# An antibody Fv against a lysophospholipase L1-like esterase

A glutamate on one of the target's helices offers a negative charge beside a patch of small residues, and an arginine from the antibody reaches in to pair with it. The target is a lysophospholipase L1-like esterase from Pseudomonadota, possibly a single domain of it. All structures and outcomes here are computed predictions, and real binding may differ.

Target sequence: MLLLMLGTNDLKARFSVTPADIASALQVLLDEIRRCNAGPNGGQPELIVMAPAPIEEVGSLGEIFVGGAAKSRELAARYRQVAEAQGATFVDAGAIIRVSPVDGVHFEADQHRRLGEHLVGVVRGVAGD

Starting Fv: VH: QVQLQQSGPELVRPGASVKMSCKASGYTFTNFYMHWVKQRPGQALEWIGMIRPRNGSTTLNQKFRGKATLNVDKSSNTAYMQLSSLTSEDSAVYYCARLNLNYAYWGQGTTLTVSS VL: DIQMTQSPASLSASVGETVTITCRASENILILVTWYQQKQGKSPQLLVYNAGLLEEGVPSRFSGSGSGTQFSLKINSLQPEDFGGYFCQHLLRKRSTFGGGTKLEVK

A model of the two together, with the target as the first chain:
């Protein structure tokens, strides 16, 4: 079983990428994972794809992520499409947790705990019979 | 848009068999498990079982072993359920459903009436 | 086998009231509960998944809560369209179990 939450750093203004570009990069990564696990036994890990929580353009990171808040709000829908194309379980972190009001990007400790508790359930649901 | 289109109503005699279908569209059929559910009039939903379309493997509720048989045709994106040795207790609406931990999509149901 | 015990089996209420429907699991199932509405003659409609996450398009007067063995669906300020059937489900990728259901009727 493999859990992926990626894409927040791609929202930095210096990269000049669209939400579609970020989702396409995720698709390429999942295709690589599928190739690496396609051994003689045909075993493939169960995949859980998580969209990152939307960011805020505040605090010390606000200038680094200019324009990223709007892009981040599109990631969940696009990541869901990628997850469905791969037969992966989709998790929307933005439905569970919020980013810190201090830097708009990272999670406070209580939000990390909340996400972790939710993910234990998701992992058990995927792994259970 | 995910859609599950089930076959029409069936009227059959006791002791017969029936085969009903569930045609999937709007998603990659082999990527998700297909579940089957029974609901008698005015009663709770009962889980019958599931089938993995990629390889045809199934898990059945023990109550339905010997009663229900699940199959798929990958080329037509269609799941099938056969019910055998029908009795009046099999009269119900039968649903196919694509169930995932985060979302659920249901067919419209197939009504089976077993009458002498 | 996990059993889902839903209560009440039936409930009468007026428009504008707030109601709560409960499900108890026979063992700890974490957050793996789904809630549905079912109108007579219709297929189930998803309301809440993973115990507390609201499906897109579902009015915010619906809310789910709980974890472990105790779960609730709350409907604030009932509307005429909210009368009908409700049931919980313990959902795994490969397996499912349903609660007995609740019939919500207009008083």
């Amino acid at each position: 079983m493999l859990l992926l939450m990626l894409g927040t750093n791609d929202l930095k203004a210096r990269f000049s990428v669209t939400p579609a570009d970020i989702a396409s990069a995720l698709q390429v990564l999942l295709d690589e994972i599928r190739r690496c696990n396609a051994g003689p036994n045909g075993g493939q890990p169960e995949l859980i794809v998580m969209a990152p929580a939307p960011i805020e353009e505040v605090g010390s990171l606000g200038e680094i992520f200019v324009g990223g808040a709007a892009k981040s709000r599109e990631l969940a829908a696009r990541y869901r499409q990628v997850a469905e194309a791969q037969g992966a379980t989709f998790v929307d972190a933005g439905a569970i947790i919020r980013v810190s009001p201090v830097d708009g990007v990272h999670f406070e400790a209580d939000q990390h705990r909340r996400l972790g508790e939710h993910l234990v359930g998701v992992v058990r649901g995927v792994a259970g019979d | 848009q995910v859609q599950l289109q089930q076959s029409g109503p069936e009227l059959v005699r006791p002791g017969a068999s029936v085969k009903m279908s569930c045609k999937a569209s709007g998603y990659t059929f082999t990527n998700f498990y297909m579940h089957w559910v029974k609901q008698r009039p005015g009663q709770a939903l009962e889980w019958i079982g599931m089938i993995r379309p990629r390889n045809g493997s199934t898990t059945l509720n023990q109550k339905f072993r010997g009663k229900a048989t699940l199959n798929v045709d990958k080329s037509s994106n269609t799941a099938y359920m056969q019910l055998s040795s029908l009795t009046s207790e099999d009269s119900a609406v039968y649903y196919c459903a694509r169930l995932n931990l985060n979302y659920a999509y249901w067919g419209q149901g197939t009504t089976l009436t077993v009458s002498s | 086998d996990i059993q889902m015990t839903q209560s009440p089996a039936s409930l009468s209420a007026s428009v504008g009231e707030t109601v709560t429907i409960t499900c108890r699991a026979s063992e700890n199932i974490l957050i793996l509960v789904t809630w549905y509405q079912q109108k007579q003659g219709k297929s189930p409609q998803l309301l809440v998944y993973n115990a507390g996450l609201l499906e897109e398009g579902v009015p915010s007067r619906f809310s789910g809560s709980g974890s472990g063995t105790q779960f609730s669906l709350k409907i604030n300020s009932l509307q005429p369209e909210d009368f009908g059937g409700y049931f919980c489900q313990h959902l795994l990728r490969k397996r499912s179990t349903f609660g007995g259901g609740t019939k919500l009727e207009v008083k």

Numbering runs sequentially along each chain. Binder residues are labelled heavy or light, and each mutant is compared with the current lead, initially the starting Fv.

## Heavy CDR1 and the neighbouring loops

The mutant with heavy F32Y and light R95Y ranks worse. In the lead, heavy Phe32 rests against target Glu84 and Gly87, and light Arg95 touches target Asp129. The edits add a hydroxyl to a packed ring and remove a positive charge near an acid. Either could matter, but the mutant has no reliable modelled pose to tell us.

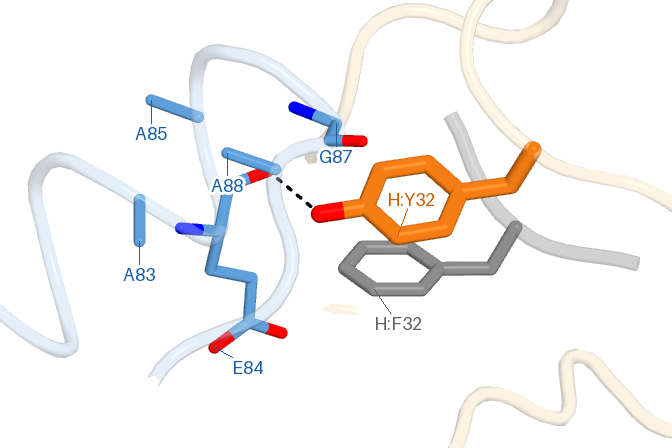
Heavy F32Y near target Glu84 and Gly87, with the old side chain gray, the new one orange and target residues blue. Only one of the repeated predictions is pictured each time, with dashes for its possible hydrogen bonds; only those that persist from model to model count as bonds in the text.

Combining heavy N31S, F32K, L101V and N102D gives a far poorer predicted binder, with no dependable pose. Heavy Asn31 normally hydrogen-bonds to the backbone of target Ala85, heavy Leu101 covers target Val122, Gly125 and Val126, and heavy Asn102 touches target Phe90. Shortened side chains and the loss of the ring may weaken several contacts together.

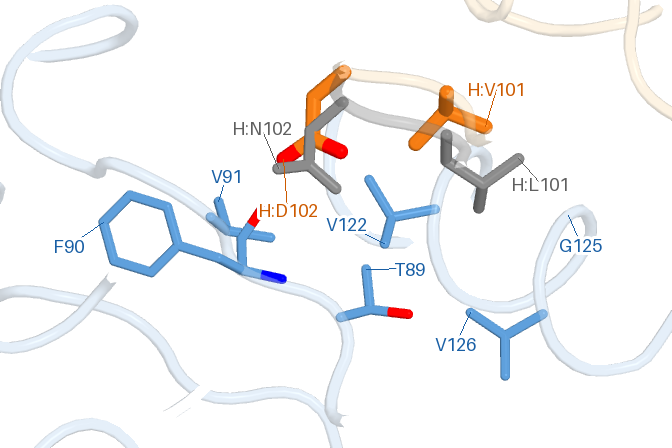
Heavy L101V and N102D, overlaid on the lead's pose near target Phe90, Val122 and Val126.

Heavy N100W with light L30F is predicted to be very damaging. Heavy Asn100 only grazes target Ala88 and Thr89, while light Leu30 lies against target Val120, Gly121 and Arg124. Both replacements are bulkier, so crowding is plausible, though their placement is uncertain.

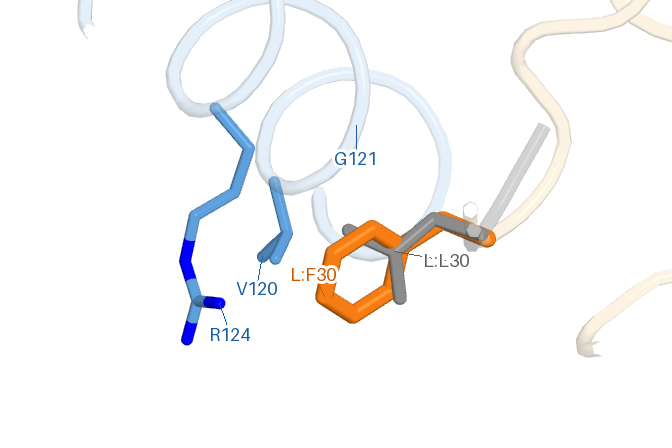
Light L30F, overlaid on the lead's pose near target Val120, Gly121 and Arg124.

The mutant carrying heavy F32N, L101D and Y105N with light L32S ranks far worse and cannot be placed confidently. Heavy Tyr105 hardly reaches the target, but light Leu32 sits against target Arg124 and Gly125. Every edit makes its position smaller or more polar, and an aspartate at heavy 101 would face nonpolar valines, probably at a cost in lost hydration.

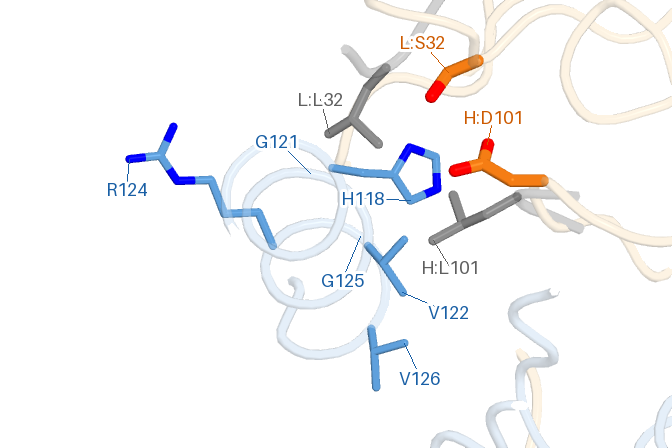
Heavy L101D and light L32S near target Val122, Arg124, Gly125 and Val126.

## Around target Glu84

With heavy N31H and R98K, the Fv is expected to be a much weaker binder. Heavy Arg98 is the salt-bridge partner of target Glu84. Lysine keeps the charge but has less reach and fewer hydrogen-bond donors, while histidine may not reproduce the bond from heavy Asn31 to target Ala85. No trustworthy pose separates these possibilities.

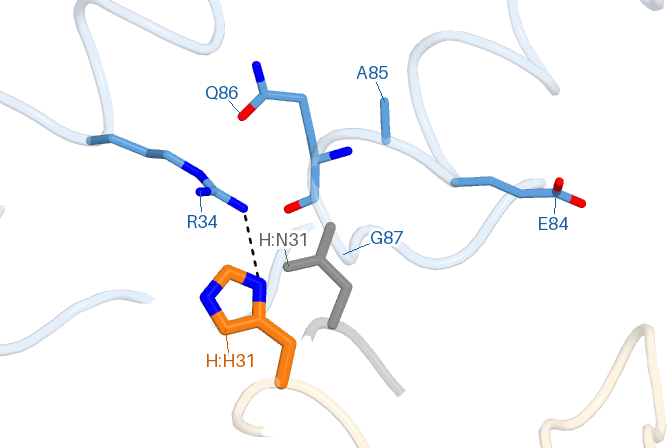
Heavy N31H near target Ala85, Gln86 and Gly87.

Heavy F32E together with light L53R also ranks far worse, leaving the pose unresolved. The first edit puts an acid where a ring met target Glu84, inviting repulsion. The second brings charge to a leucine's place against target Ala95, Ile96 and His118, a largely nonpolar patch.

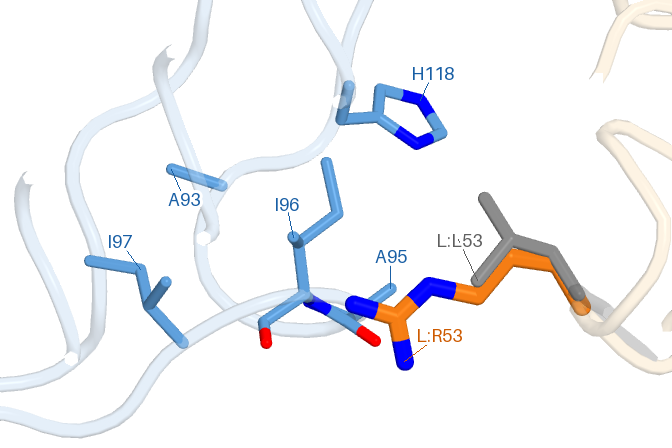
Light L53R, overlaid on the lead's pose near target Ala95, Ile96 and His118.

The mutant with heavy N31F and light K94R is a better predicted binder and becomes the current lead. Heavy Phe31 gives up the hydrogen bond to target Ala85 and instead lies across target Ala85, Gln86 and Gly87. A flat ring may suit this surface, where small side chains leave the backbone accessible. Light Arg94, like the lysine before it, makes only marginal contact, so heavy Phe31 is the likelier contributor, although it is not tested alone. Nearby, heavy Asn102 gains a backbone hydrogen bond to target Arg80, and heavy Tyr103 shifts its bond to that residue's backbone. Heavy Leu101 loses touch with target Val126.

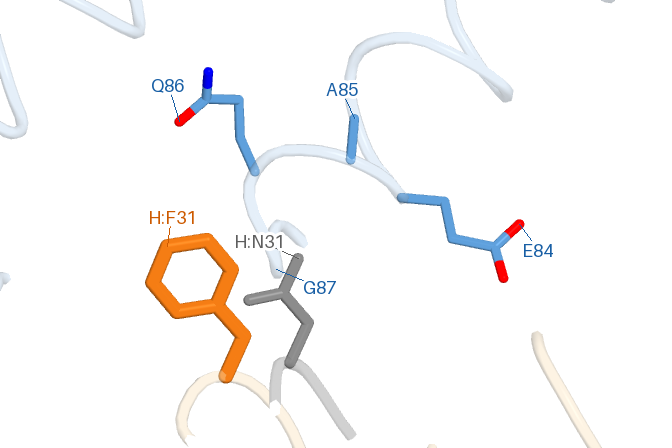
Heavy N31F beside target Ala85, Gln86 and Gly87.

## The CDR3 loops

Heavy R98Y and Y103I, with light L53I and R95A, are predicted to be highly damaging as a set. Tyrosine cannot form the salt bridge to target Glu84, and isoleucine lacks the ring and hydroxyl of heavy Tyr103, which packs and hydrogen-bonds at target Arg80 and Glu84. Light Leu53 touches target Ala95 and His118, whereas light Arg95 now scarcely meets the target. The heavy edits seem the likelier cause, but no firm pose confirms it.

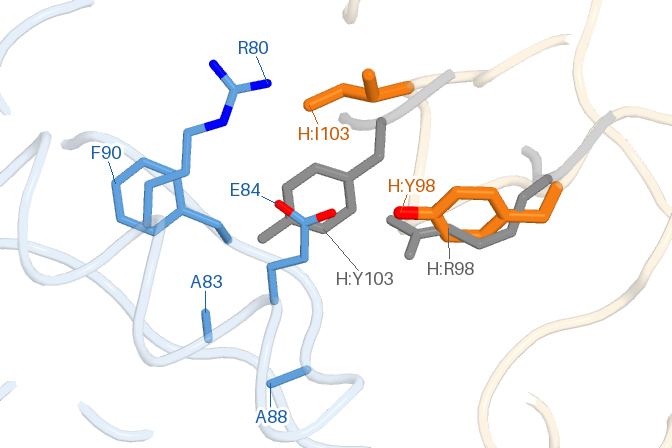
Heavy R98Y and Y103I, overlaid on the lead's pose near target Arg80, Glu84 and Phe90.

The mutant with heavy R98G and L101Y plus light L32I and R93S ranks far worse, without a credible pose. It removes the charges that pair heavy Arg98 with target Glu84 and light Arg93 with target Glu46. It also changes the shape of both leucines beside target Gly125, where a tyrosine in particular may be too large.

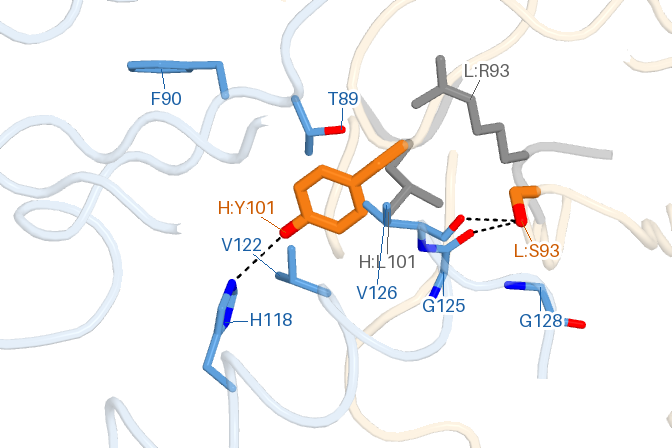
Heavy L101Y and light R93S near target Val122, Gly125 and Val126.

Heavy F31L, R98N and Y103N with light L32S yield a much poorer predicted binder. The rings against target Gln86 and Arg80 disappear, along with the charge facing target Glu84 and the leucine against target Gly125. Lost packing and charge pairing are reasonable explanations, though the new contacts cannot be modelled reliably.

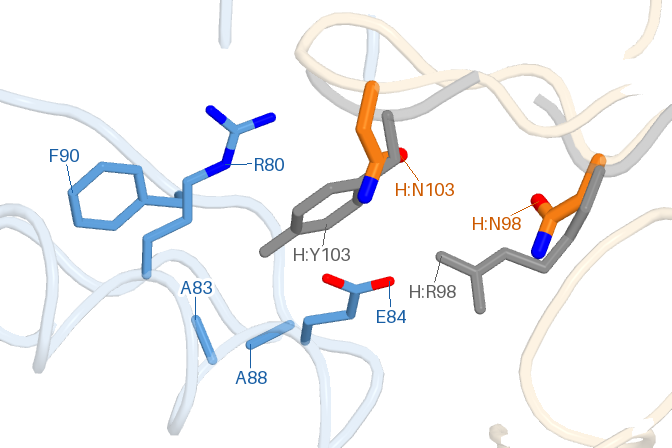
Heavy R98N and Y103N, overlaid on the lead's pose near target Arg80 and Glu84.

Pairing heavy Y103V with light L30A is expected to weaken binding greatly, and the pose is again uncertain. Valine is much shorter than the tyrosine at target Arg80 and Glu84, and alanine can cover little of target Val120, Gly121 and Arg124. The loss may therefore arise even with the salt-bridging arginines retained.

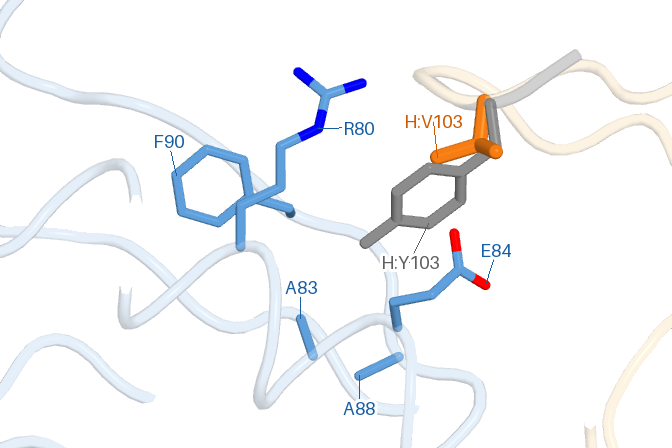
Heavy Y103V near target Arg80, Glu84 and Phe90.

## Light CDR1, light CDR2 and the centre of the site

Light I29N with light L53I ranks better, and both edits pass into the current lead. Light position 29 has no consistent target contact before or after. Light Ile53 keeps target Ala95 but loses target His118, while heavy Arg98 adds packing against target Glu84. These small shifts do not clearly explain the gain. They do show that light L53I, earlier part of a much poorer mutant, can be accommodated.

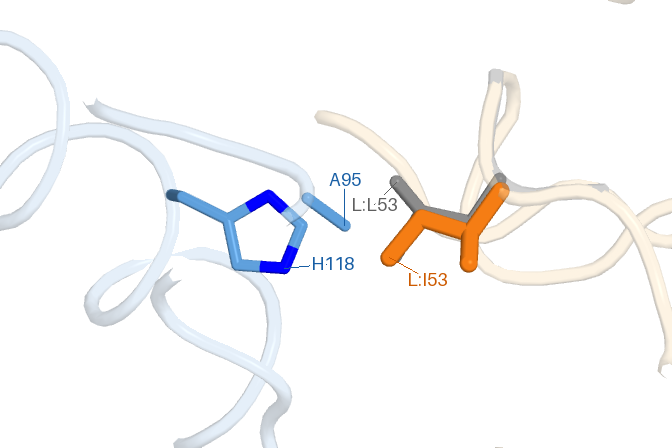
Light L53I beside target Ala95 and His118.

The combination of heavy R54N, L101I and N102D with light L30N is predicted to be advantageous and becomes the current lead. Heavy Ile101 keeps target Thr89 and Val122 and trades target Gly125 for Val126, remaining hydrophobic among nonpolar neighbours. Heavy Asp102, previously seen in a much poorer mutant, retains the hydrogen bond to the backbone of target Phe90 and adds packing on target Thr89. Light Asn30 still touches target Val120 and now hydrogen-bonds to target Arg124, which leucine's side chain cannot do. Heavy position 54 loses only a faint contact with target Gln44.

Elsewhere, heavy Asn100 bonds to target Thr89 and light Arg94 forms a salt bridge with target Glu46, while heavy positions 102 and 103 release target Arg80 and heavy Arg98 loses its added packing. The gain may come from this wider rearrangement, and no single edit can claim it.

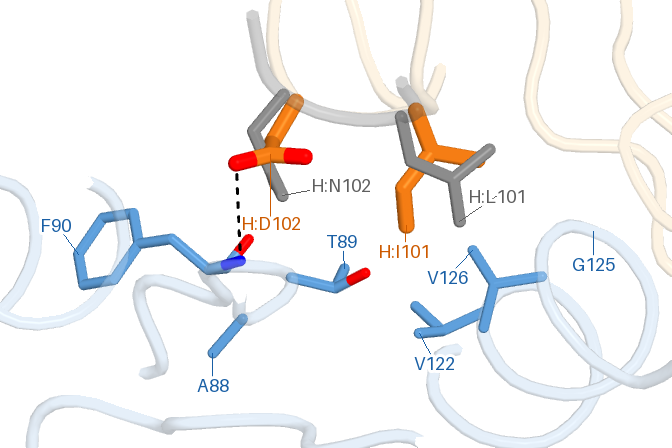
Heavy L101I and N102D near target Thr89, Phe90, Val122 and Val126.

Light I31L with light S96A is predicted to be tolerated, ranking about the same, and is not carried forward. Neither position holds a steady target contact in either form, which fits the neutral result, although light Asn29 picks up packing against target Arg124.

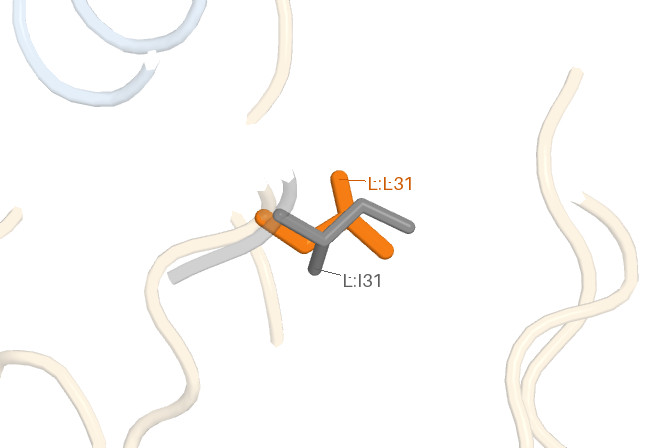
Light I31L, with no target residue close enough to be drawn.

## What the target asks of a binder

The best design carries heavy N31F, R54N, L101I and N102D and light I29N, L30N, L53I and K94R. It ranks far better than the start, and its interface is modelled with moderate confidence.

Final Fv: VH: QVQLQQSGPELVRPGASVKMSCKASGYTFTFFYMHWVKQRPGQALEWIGMIRPNNGSTTLNQKFRGKATLNVDKSSNTAYMQLSSLTSEDSAVYYCARLNIDYAYWGQGTTLTVSS VL: DIQMTQSPASLSASVGETVTITCRASENNNILVTWYQQKQGKSPQLLVYNAGILEEGVPSRFSGSGSGTQFSLKINSLQPEDFGGYFCQHLLRRRSTFGGGTKLEVK

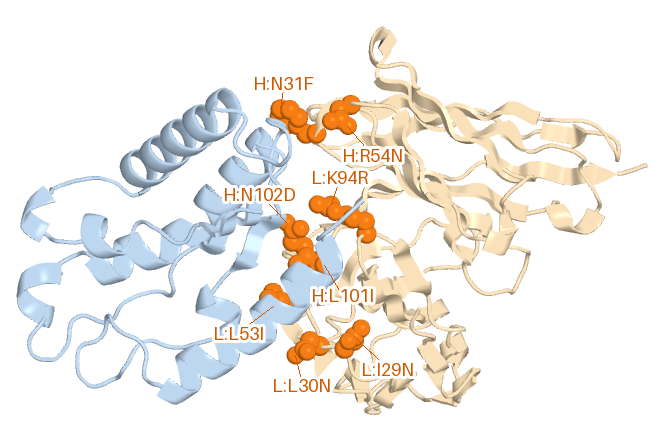
The final complex, with the target pale blue, the binder pale orange and side chains that differ from the start as orange spheres.

The predictions favor aromatic rings at heavy 31 and 32 over target Glu84 to Gly87, with heavy Arg98 pairing with target Glu84. At the centre they favor leucine or isoleucine at heavy 101 against target Val122, flanked by small polar residues at heavy 100 and 102 that bond to target Thr89 and the backbone of target Phe90.

On the light chain, the final model places asparagines at 29 and 30 to hydrogen-bond with target Arg124, leucine at 32 against target His118, Gly121 and Val122, and isoleucine at 53 on target Ala95. Light Arg93 and Arg94 make backbone bonds around target Gly125, and light Arg94 pairs with target Glu46.

The predictions discourage replacing heavy Phe32, heavy Arg98 or light Leu32, and putting charge or a large ring at heavy 101. Replacing heavy Tyr103 also accompanies poor outcomes, though it is not among the final model's main contacts. Every mutant combines several edits, so these preferences describe combinations more securely than single residues.